The target is a DUF2795 domain-containing protein from Bacteroidota.

Target sequence: MYWTLELASYLEDAPWPATKDELIDYSIRSGAPLEVVENLQELEDDGQPYESIEEIWPDYPTKDDFFFNEDEY

Starting antibody Fv, with heavy and light chains each numbered sequentially: VH: EVQLVQSGPEVKKPGASIKVSCRASGYDFTLSALTWVRQAPGQGLEWMGWISVRSGSRNSAQKFQGRVTMTTDTSTSTAYMEVRSLRSDDTAVYYCARTAYDYESLEPMAYWGQGTLVTVSS VL: DIVMTQSPLSLPVTLGQPASISCRSSRGHSRSNGNSNLNWFQQRPGQSPRRLIHNASNRASGVPDRFSGSGSRTDFTLKISRVEAEDVGVYYCMQAHRDFDTFGQGTKVEIK

All structures and binding changes here come from a model's predictions, and none is measured.

## Round 1

Heavy Thr99 grazes target Ile28 and Arg29, and heavy Tyr103 grazes target Leu34. Is heavy T99I/Y103W predicted to hurt or help binding?

It is predicted to hurt, so the starting design remains the running best. Heavy Trp103 packs against target Leu34, while heavy Ile99 still makes only glancing contact. The pose shifts and light Arg31 loses its salt bridge to target Asp13, which may outweigh the added packing.

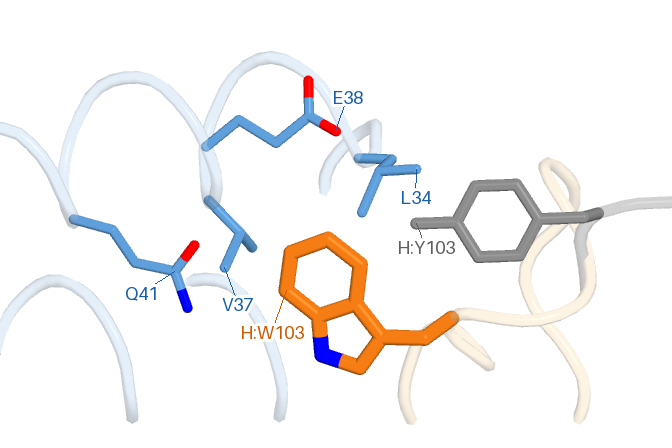
Heavy Y103W near target Leu34, Val37, Glu38 and Gln41, with the old binder laid onto the new pose, the old side chain gray, the new orange and target residues blue. The close-ups each come from a single predicted structure, whose polar contacts are dashed; the text goes by what most predictions agree on, which may be fewer bonds.

## Round 2

Heavy Arg54 forms salt bridges with target Asp21 and Asp25, hydrogen-bonds to the Asp21 backbone and packs against Ile24. Heavy Ser55 hydrogen-bonds to target Asp25. Where does heavy R54G/S55N stand relative to the running best?

Far behind in predicted binding. The model cannot place the variant with confidence. Glycine offers neither charge nor reach, probably leaving this acidic patch poorly matched, though the asparagine may contribute too.

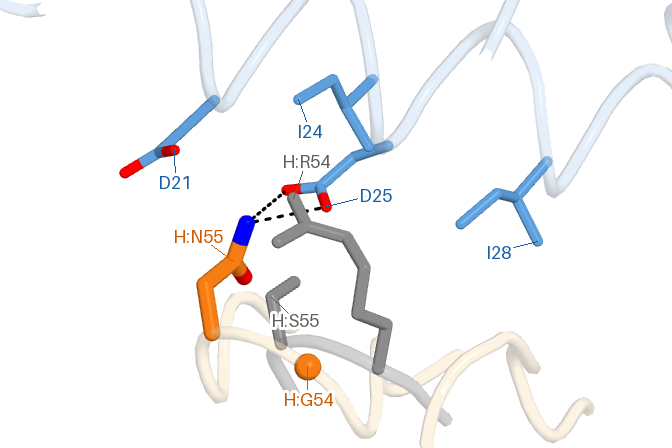
Heavy R54G/S55N with target Asp21, Ile24, Asp25 and Ile28.

## Round 3

Heavy Ser52 hydrogen-bonds to target Asp25, and light Gly34 has no stable contact. Would heavy S52F with light G34I likely compromise the binder's hold?

Yes, severely, the model predicts, and no reliable pose emerges. Phenylalanine puts a bulky ring where a small hydroxyl meets a carboxylate. Losing the glycine could also strain the light-chain loop.

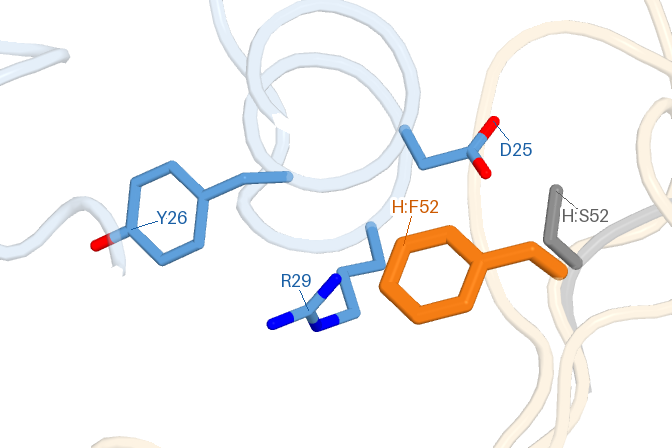
Heavy S52F laid onto the earlier pose, with target Asp25, Tyr26 and Arg29.

## Round 4

Heavy Arg54 pairs with target Asp21 and Asp25, while light His29 hydrogen-bonds to and packs against target Asp13. Does heavy R54Q with light H29S hurt or help predicted binding?

It hurts. Neither new residue keeps a lasting contact. Glutamine lacks the positive charge and serine is probably too short, so both chains seem to lose some grip on the target's aspartates.

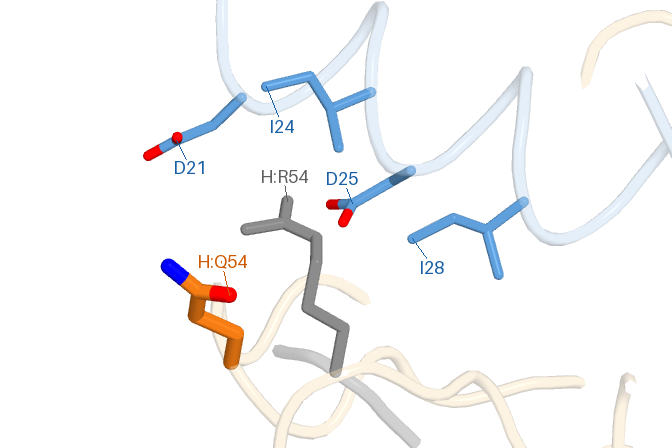
Heavy R54Q with target Asp21, Ile24, Asp25 and Ile28.

## Round 5

Heavy Ser52 hydrogen-bonds to target Asp25, and light Asp99 just brushes target Arg29. How does heavy S52K with light D99W compare with the running best?

Its predicted binding falls far behind, and its placement is uncertain. Lysine complements aspartate in charge but may be too long for this spot. Tryptophan also adds bulk and removes a negative charge near target Arg29.

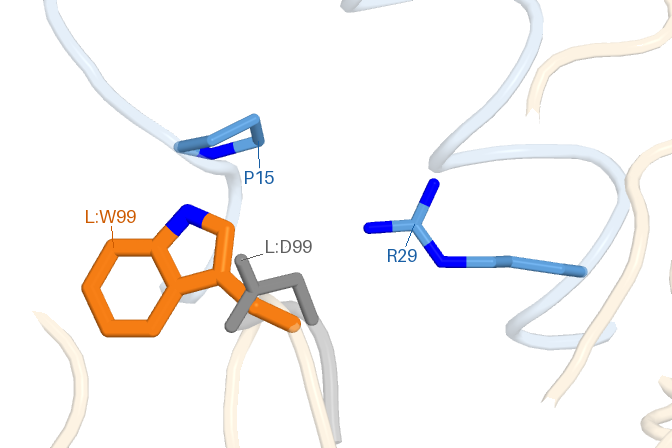
Light D99W laid onto the earlier pose, with target Pro15 and Arg29.

## Round 6

Heavy Arg54 bridges target Asp21 and Asp25, and heavy Ser57 hydrogen-bonds to that same Asp25. Would heavy R54P/S57G likely loosen the hold?

Yes, the predicted loss is large, with no dependable pose. Neither new side chain can hydrogen-bond to a carboxylate, and proline beside a newly flexible stretch may reshape the loop.

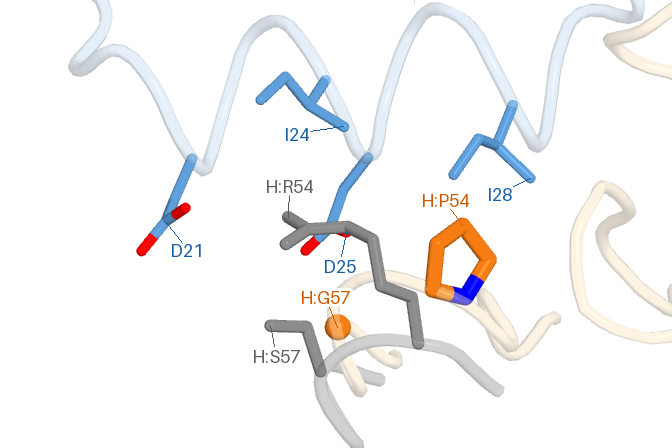
Heavy R54P/S57G laid onto the earlier pose, with target Asp21, Ile24, Asp25 and Ile28.

## Round 7

Light Asn33 has no consistent contact. Light Arg98 packs against target Pro15, hydrogen-bonds to the Trp16 backbone and uses its own backbone to bond to Arg29. Should light N33A/R98Y hurt or help?

It is predicted to hurt. Light Ala33 packs against target Glu6 and light Tyr98 against target Asp13, and neighbours gain contacts with target Tyr10, Tyr26 and Ser30. These apparently fail to make up for the arginine's contacts, all of which disappear.

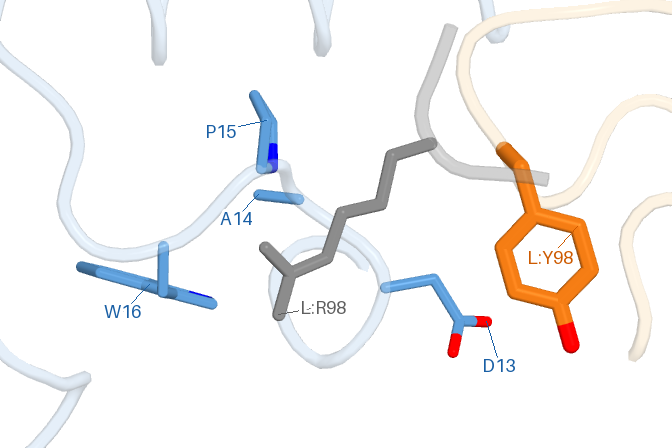
Light R98Y with target Asp13, Ala14, Pro15 and Trp16.

## Round 8

Heavy Ser32 lightly touches target Ile28, as heavy Tyr103 does target Leu34. Where does heavy S32R/Y103K place against the running best?

Behind it in predicted binding. The new side chains only skim the target, and the pose moves. Heavy Trp50 trades target Arg29 for Glu22 and Asp25, heavy Ser52 loses target Asp25, and heavy Arg54 loses its salt bridge to target Asp21. This rearrangement probably costs more than it returns.

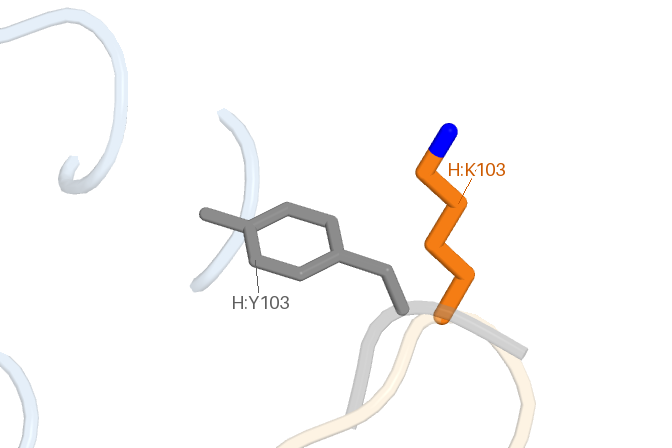
Heavy Y103K, with the old binder laid onto the new pose and no target residue close enough to draw.

## Round 9

Heavy Ser57 hydrogen-bonds to target Asp25, and heavy Pro108 grazes target Ser30 and Gly31. Is heavy S57D/P108I likely to compromise the hold?

Yes, the model predicts a much weaker hold and settles on no convincing pose. The new aspartate would likely repel target Asp25, and removing proline may alter the long heavy-chain loop.

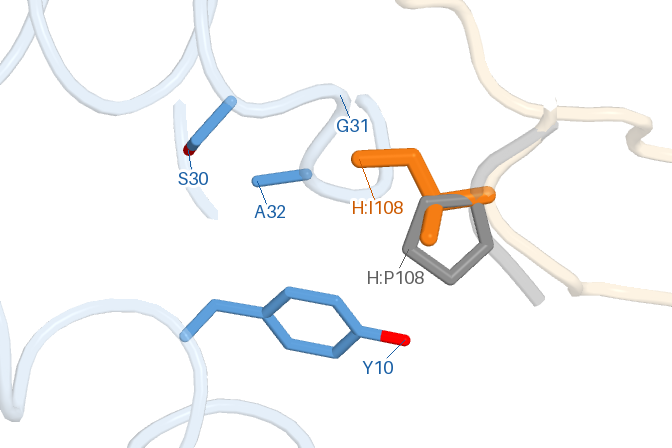
Heavy P108I laid onto the earlier pose, with target Tyr10, Ser30, Gly31 and Ala32.

## Round 10

Light Ala96 makes no steady contact, while light Arg98 engages target Pro15, Trp16 and Arg29. Does light A96I/R98K hurt or help in the prediction?

It helps, and this variant becomes the running best. Light Ile96 packs against target Ser30. Light Lys98 gives up target Trp16 but keeps the Pro15 packing and backbone bond to Arg29. Light Asn37 gains a hydrogen bond to target Tyr26, and heavy Arg54 packs against target Asp21. Isoleucine plausibly fills a gap while lysine preserves a long, flexible cation, though their contributions cannot be separated.

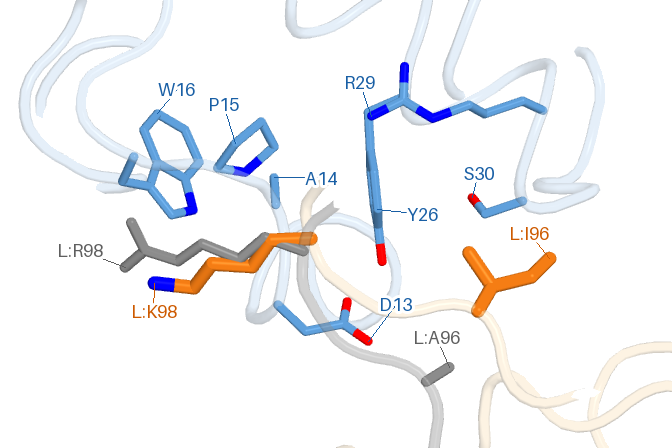
Light A96I/R98K with target Pro15, Trp16, Tyr26, Arg29 and Ser30.

## Round 11

In the running best, light Ser32 hydrogen-bonds to target Glu12 through side chain and backbone, and light Asn37 bonds to target Asp13 and Tyr26. Where does light S32A/N37R stand?

Behind in predicted binding. Light Ala32 loses target Glu12. Light Arg37 keeps target Tyr26, packs against Ser30 and forms a salt bridge with Asp13, but light Arg31 loses its own bridge to that aspartate and its packing on target Tyr10. The new arginine seems merely to displace an existing partner.

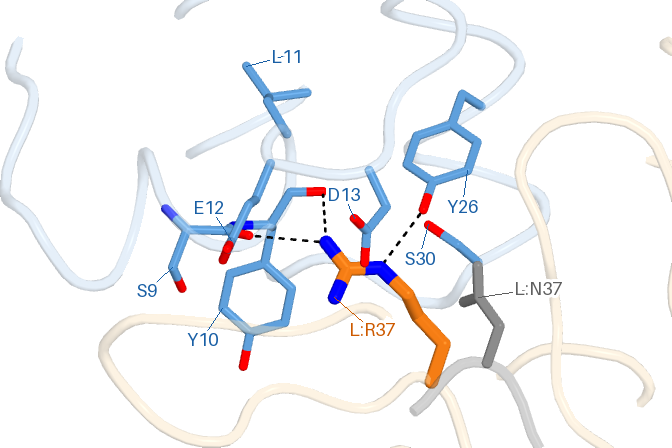
Light N37R with target Tyr10, Asp13, Tyr26 and Ser30.

## Round 12

Light Asn37 bonds to target Asp13 and Tyr26, and light Ile96 rests against target Ser30. Would light N37H/I96S likely weaken the hold?

Yes, the predicted weakening is large. Light Ser96 still touches target Ser30, but light His37 switches to target Tyr10 and Ser30. Light Arg31 loses target Ser9, Tyr10 and Asp13, although light Asn55 picks up Tyr10. As in round 11, a larger residue at light 37 may be dislodging that arginine.

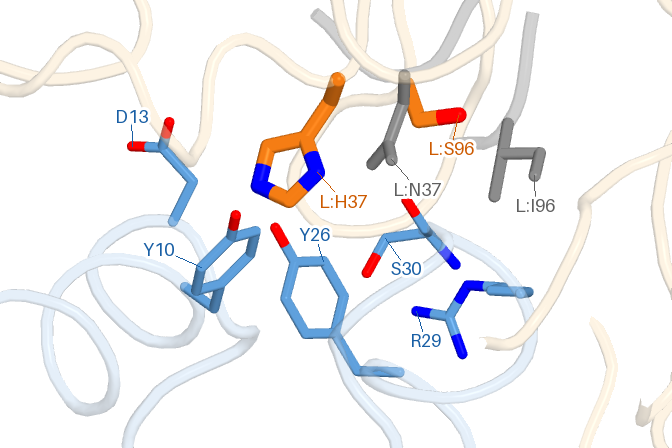
Light N37H/I96S with target Tyr10, Asp13, Tyr26, Arg29 and Ser30.

## Round 13

Heavy Leu31 brushes target Ile28, and heavy Ala33 brushes target Asp25. Is heavy L31Y/A33I expected to hurt or help binding?

It is expected to help, and both substitutions join the running best. Heavy Ile33 packs against target Ile28 and Arg29, whereas heavy Tyr31 stays peripheral. Light Ile96 and His97 now also engage target Arg29, and light Lys98 reaches target Ala14. Better nonpolar packing along the helix is a plausible reason, but neither substitution is tested alone.

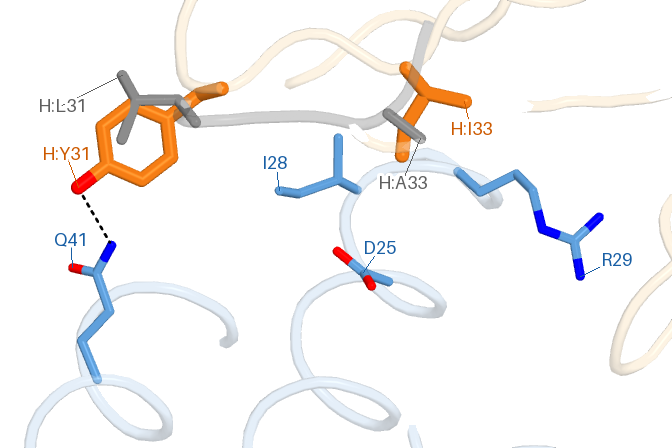
Heavy L31Y/A33I with target Asp25, Ile28, Arg29 and Gln41.

## Round 14

Light His29 now hydrogen-bonds to target Asp13 and packs against it and Tyr73. Light Asn35 bonds to target Tyr10. How does light H29Y/N35H compare with the running best?

About level in predicted binding, so it is not kept. Light Tyr29 only packs against target Asp13, and light Asn37 loses its bond there. Light His35 both bonds to and packs against target Tyr10, and light Phe100 gains a backbone bond to target Arg29. Gains and losses appear to cancel.

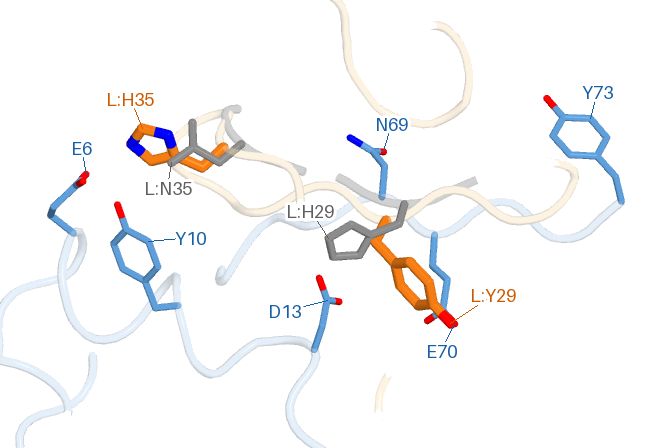
Light H29Y/N35H with target Tyr10, Asp13, Glu70 and Tyr73.

## Round 15

Heavy Pro108 sits against target Gly31, and light Phe100 grazes target Arg29. Would heavy P108F with light F100L likely compromise the hold?

Yes, according to the prediction. Heavy Phe108 packs against target Arg29 instead, and light Leu100 remains marginal. Despite some gains elsewhere, light His97 loses its backbone bond to target Arg29. Together with round 9, this suggests that compact proline suits the spot better than larger hydrophobic residues.

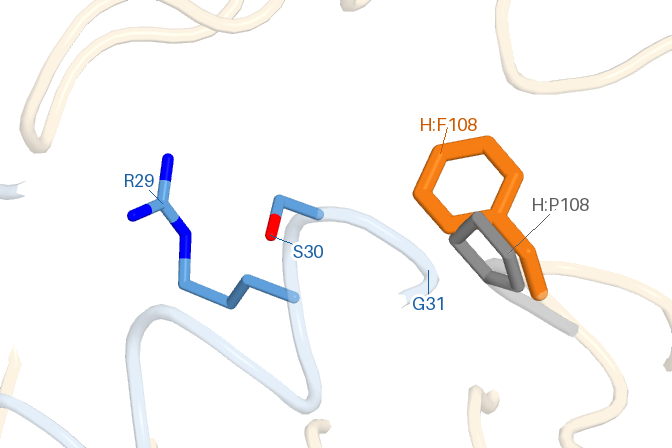
Heavy P108F with target Arg29, Ser30 and Gly31.

## Round 16

Heavy Ser52 bonds to target Asp25, and light His29 contacts target Asp13 and Tyr73. Does heavy S52Q with light H29N hurt or help predicted binding?

It hurts greatly. Both new residues keep their hydrogen bonds, and heavy Gln52 adds packing on target Asp25, though light Asn29 loses the histidine's packing. The contacts do not explain so large a drop.

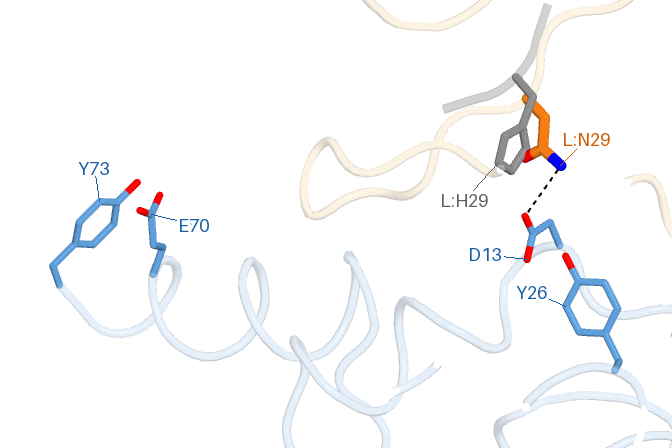
Light H29N with target Asp13, Tyr26, Glu70 and Tyr73.

## Round 17

Light His29 contacts target Asp13 and Tyr73, and light Ser32 bonds to target Glu12. Where does light H29Y/S32R stand relative to the running best?

Roughly level in predicted binding, leaving the running best unchanged. Light Tyr29 again just packs against target Asp13. Light Arg32 keeps the backbone bond to target Glu12, packs against Leu5, Glu12 and Phe66, and bonds to the Pro61 backbone. Light Asn33 loses its bond to target Ser9. The wider reach probably only offsets the losses.

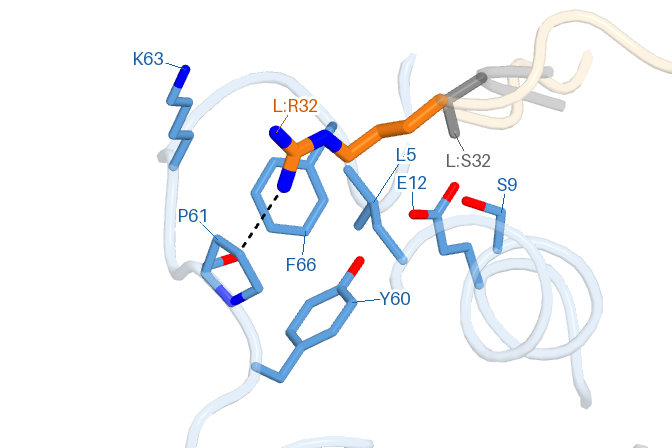
Light S32R with target Leu5, Ser9, Glu12, Pro61 and Phe66.

## What the target wants

The best design is the one from round 13, carrying heavy L31Y/A33I and light A96I/R98K. Its predicted binding is far better than that of the start, with moderate confidence in the modelled interface.

Final sequence: VH: EVQLVQSGPEVKKPGASIKVSCRASGYDFTYSILTWVRQAPGQGLEWMGWISVRSGSRNSAQKFQGRVTMTTDTSTSTAYMEVRSLRSDDTAVYYCARTAYDYESLEPMAYWGQGTLVTVSS VL: DIVMTQSPLSLPVTLGQPASISCRSSRGHSRSNGNSNLNWFQQRPGQSPRRLIHNASNRASGVPDRFSGSGSRTDFTLKISRVEAEDVGVYYCMQIHKDFDTFGQGTKVEIK

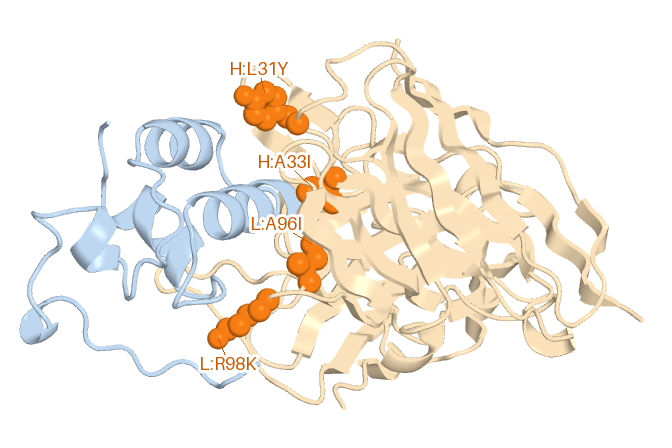
The final complex, with the target pale blue, the binder pale orange and side chains that differ from the start as orange spheres.

The predictions favor a positive charge and small hydroxyls facing target Asp21 and Asp25, as heavy Arg54, Ser52 and Ser55 supply. Around target Glu12, Asp13 and Tyr26, they favor the polar network of light Arg31, Ser32 and Asn37. A ring, histidine or tyrosine, seems to suit light 29.

Along target Ile28 to Gly31, they favor close nonpolar packing from heavy Ile33, Trp50 and Pro108 and light Ile96. Target Arg29 is central, also taking backbone bonds from light 97 and 98 and a salt bridge from light Asp101. A long, flexible cation at light 98 appears to suit target Pro15.

Since substitutions always come in pairs, single-position lessons remain inferences. The predictions argue against enlarging heavy 52, heavy 108 or light 37, removing the charge at heavy 54, and placing an acid beside target Asp25. Extra contacts tend not to pay when they shift the pose or displace an existing salt bridge.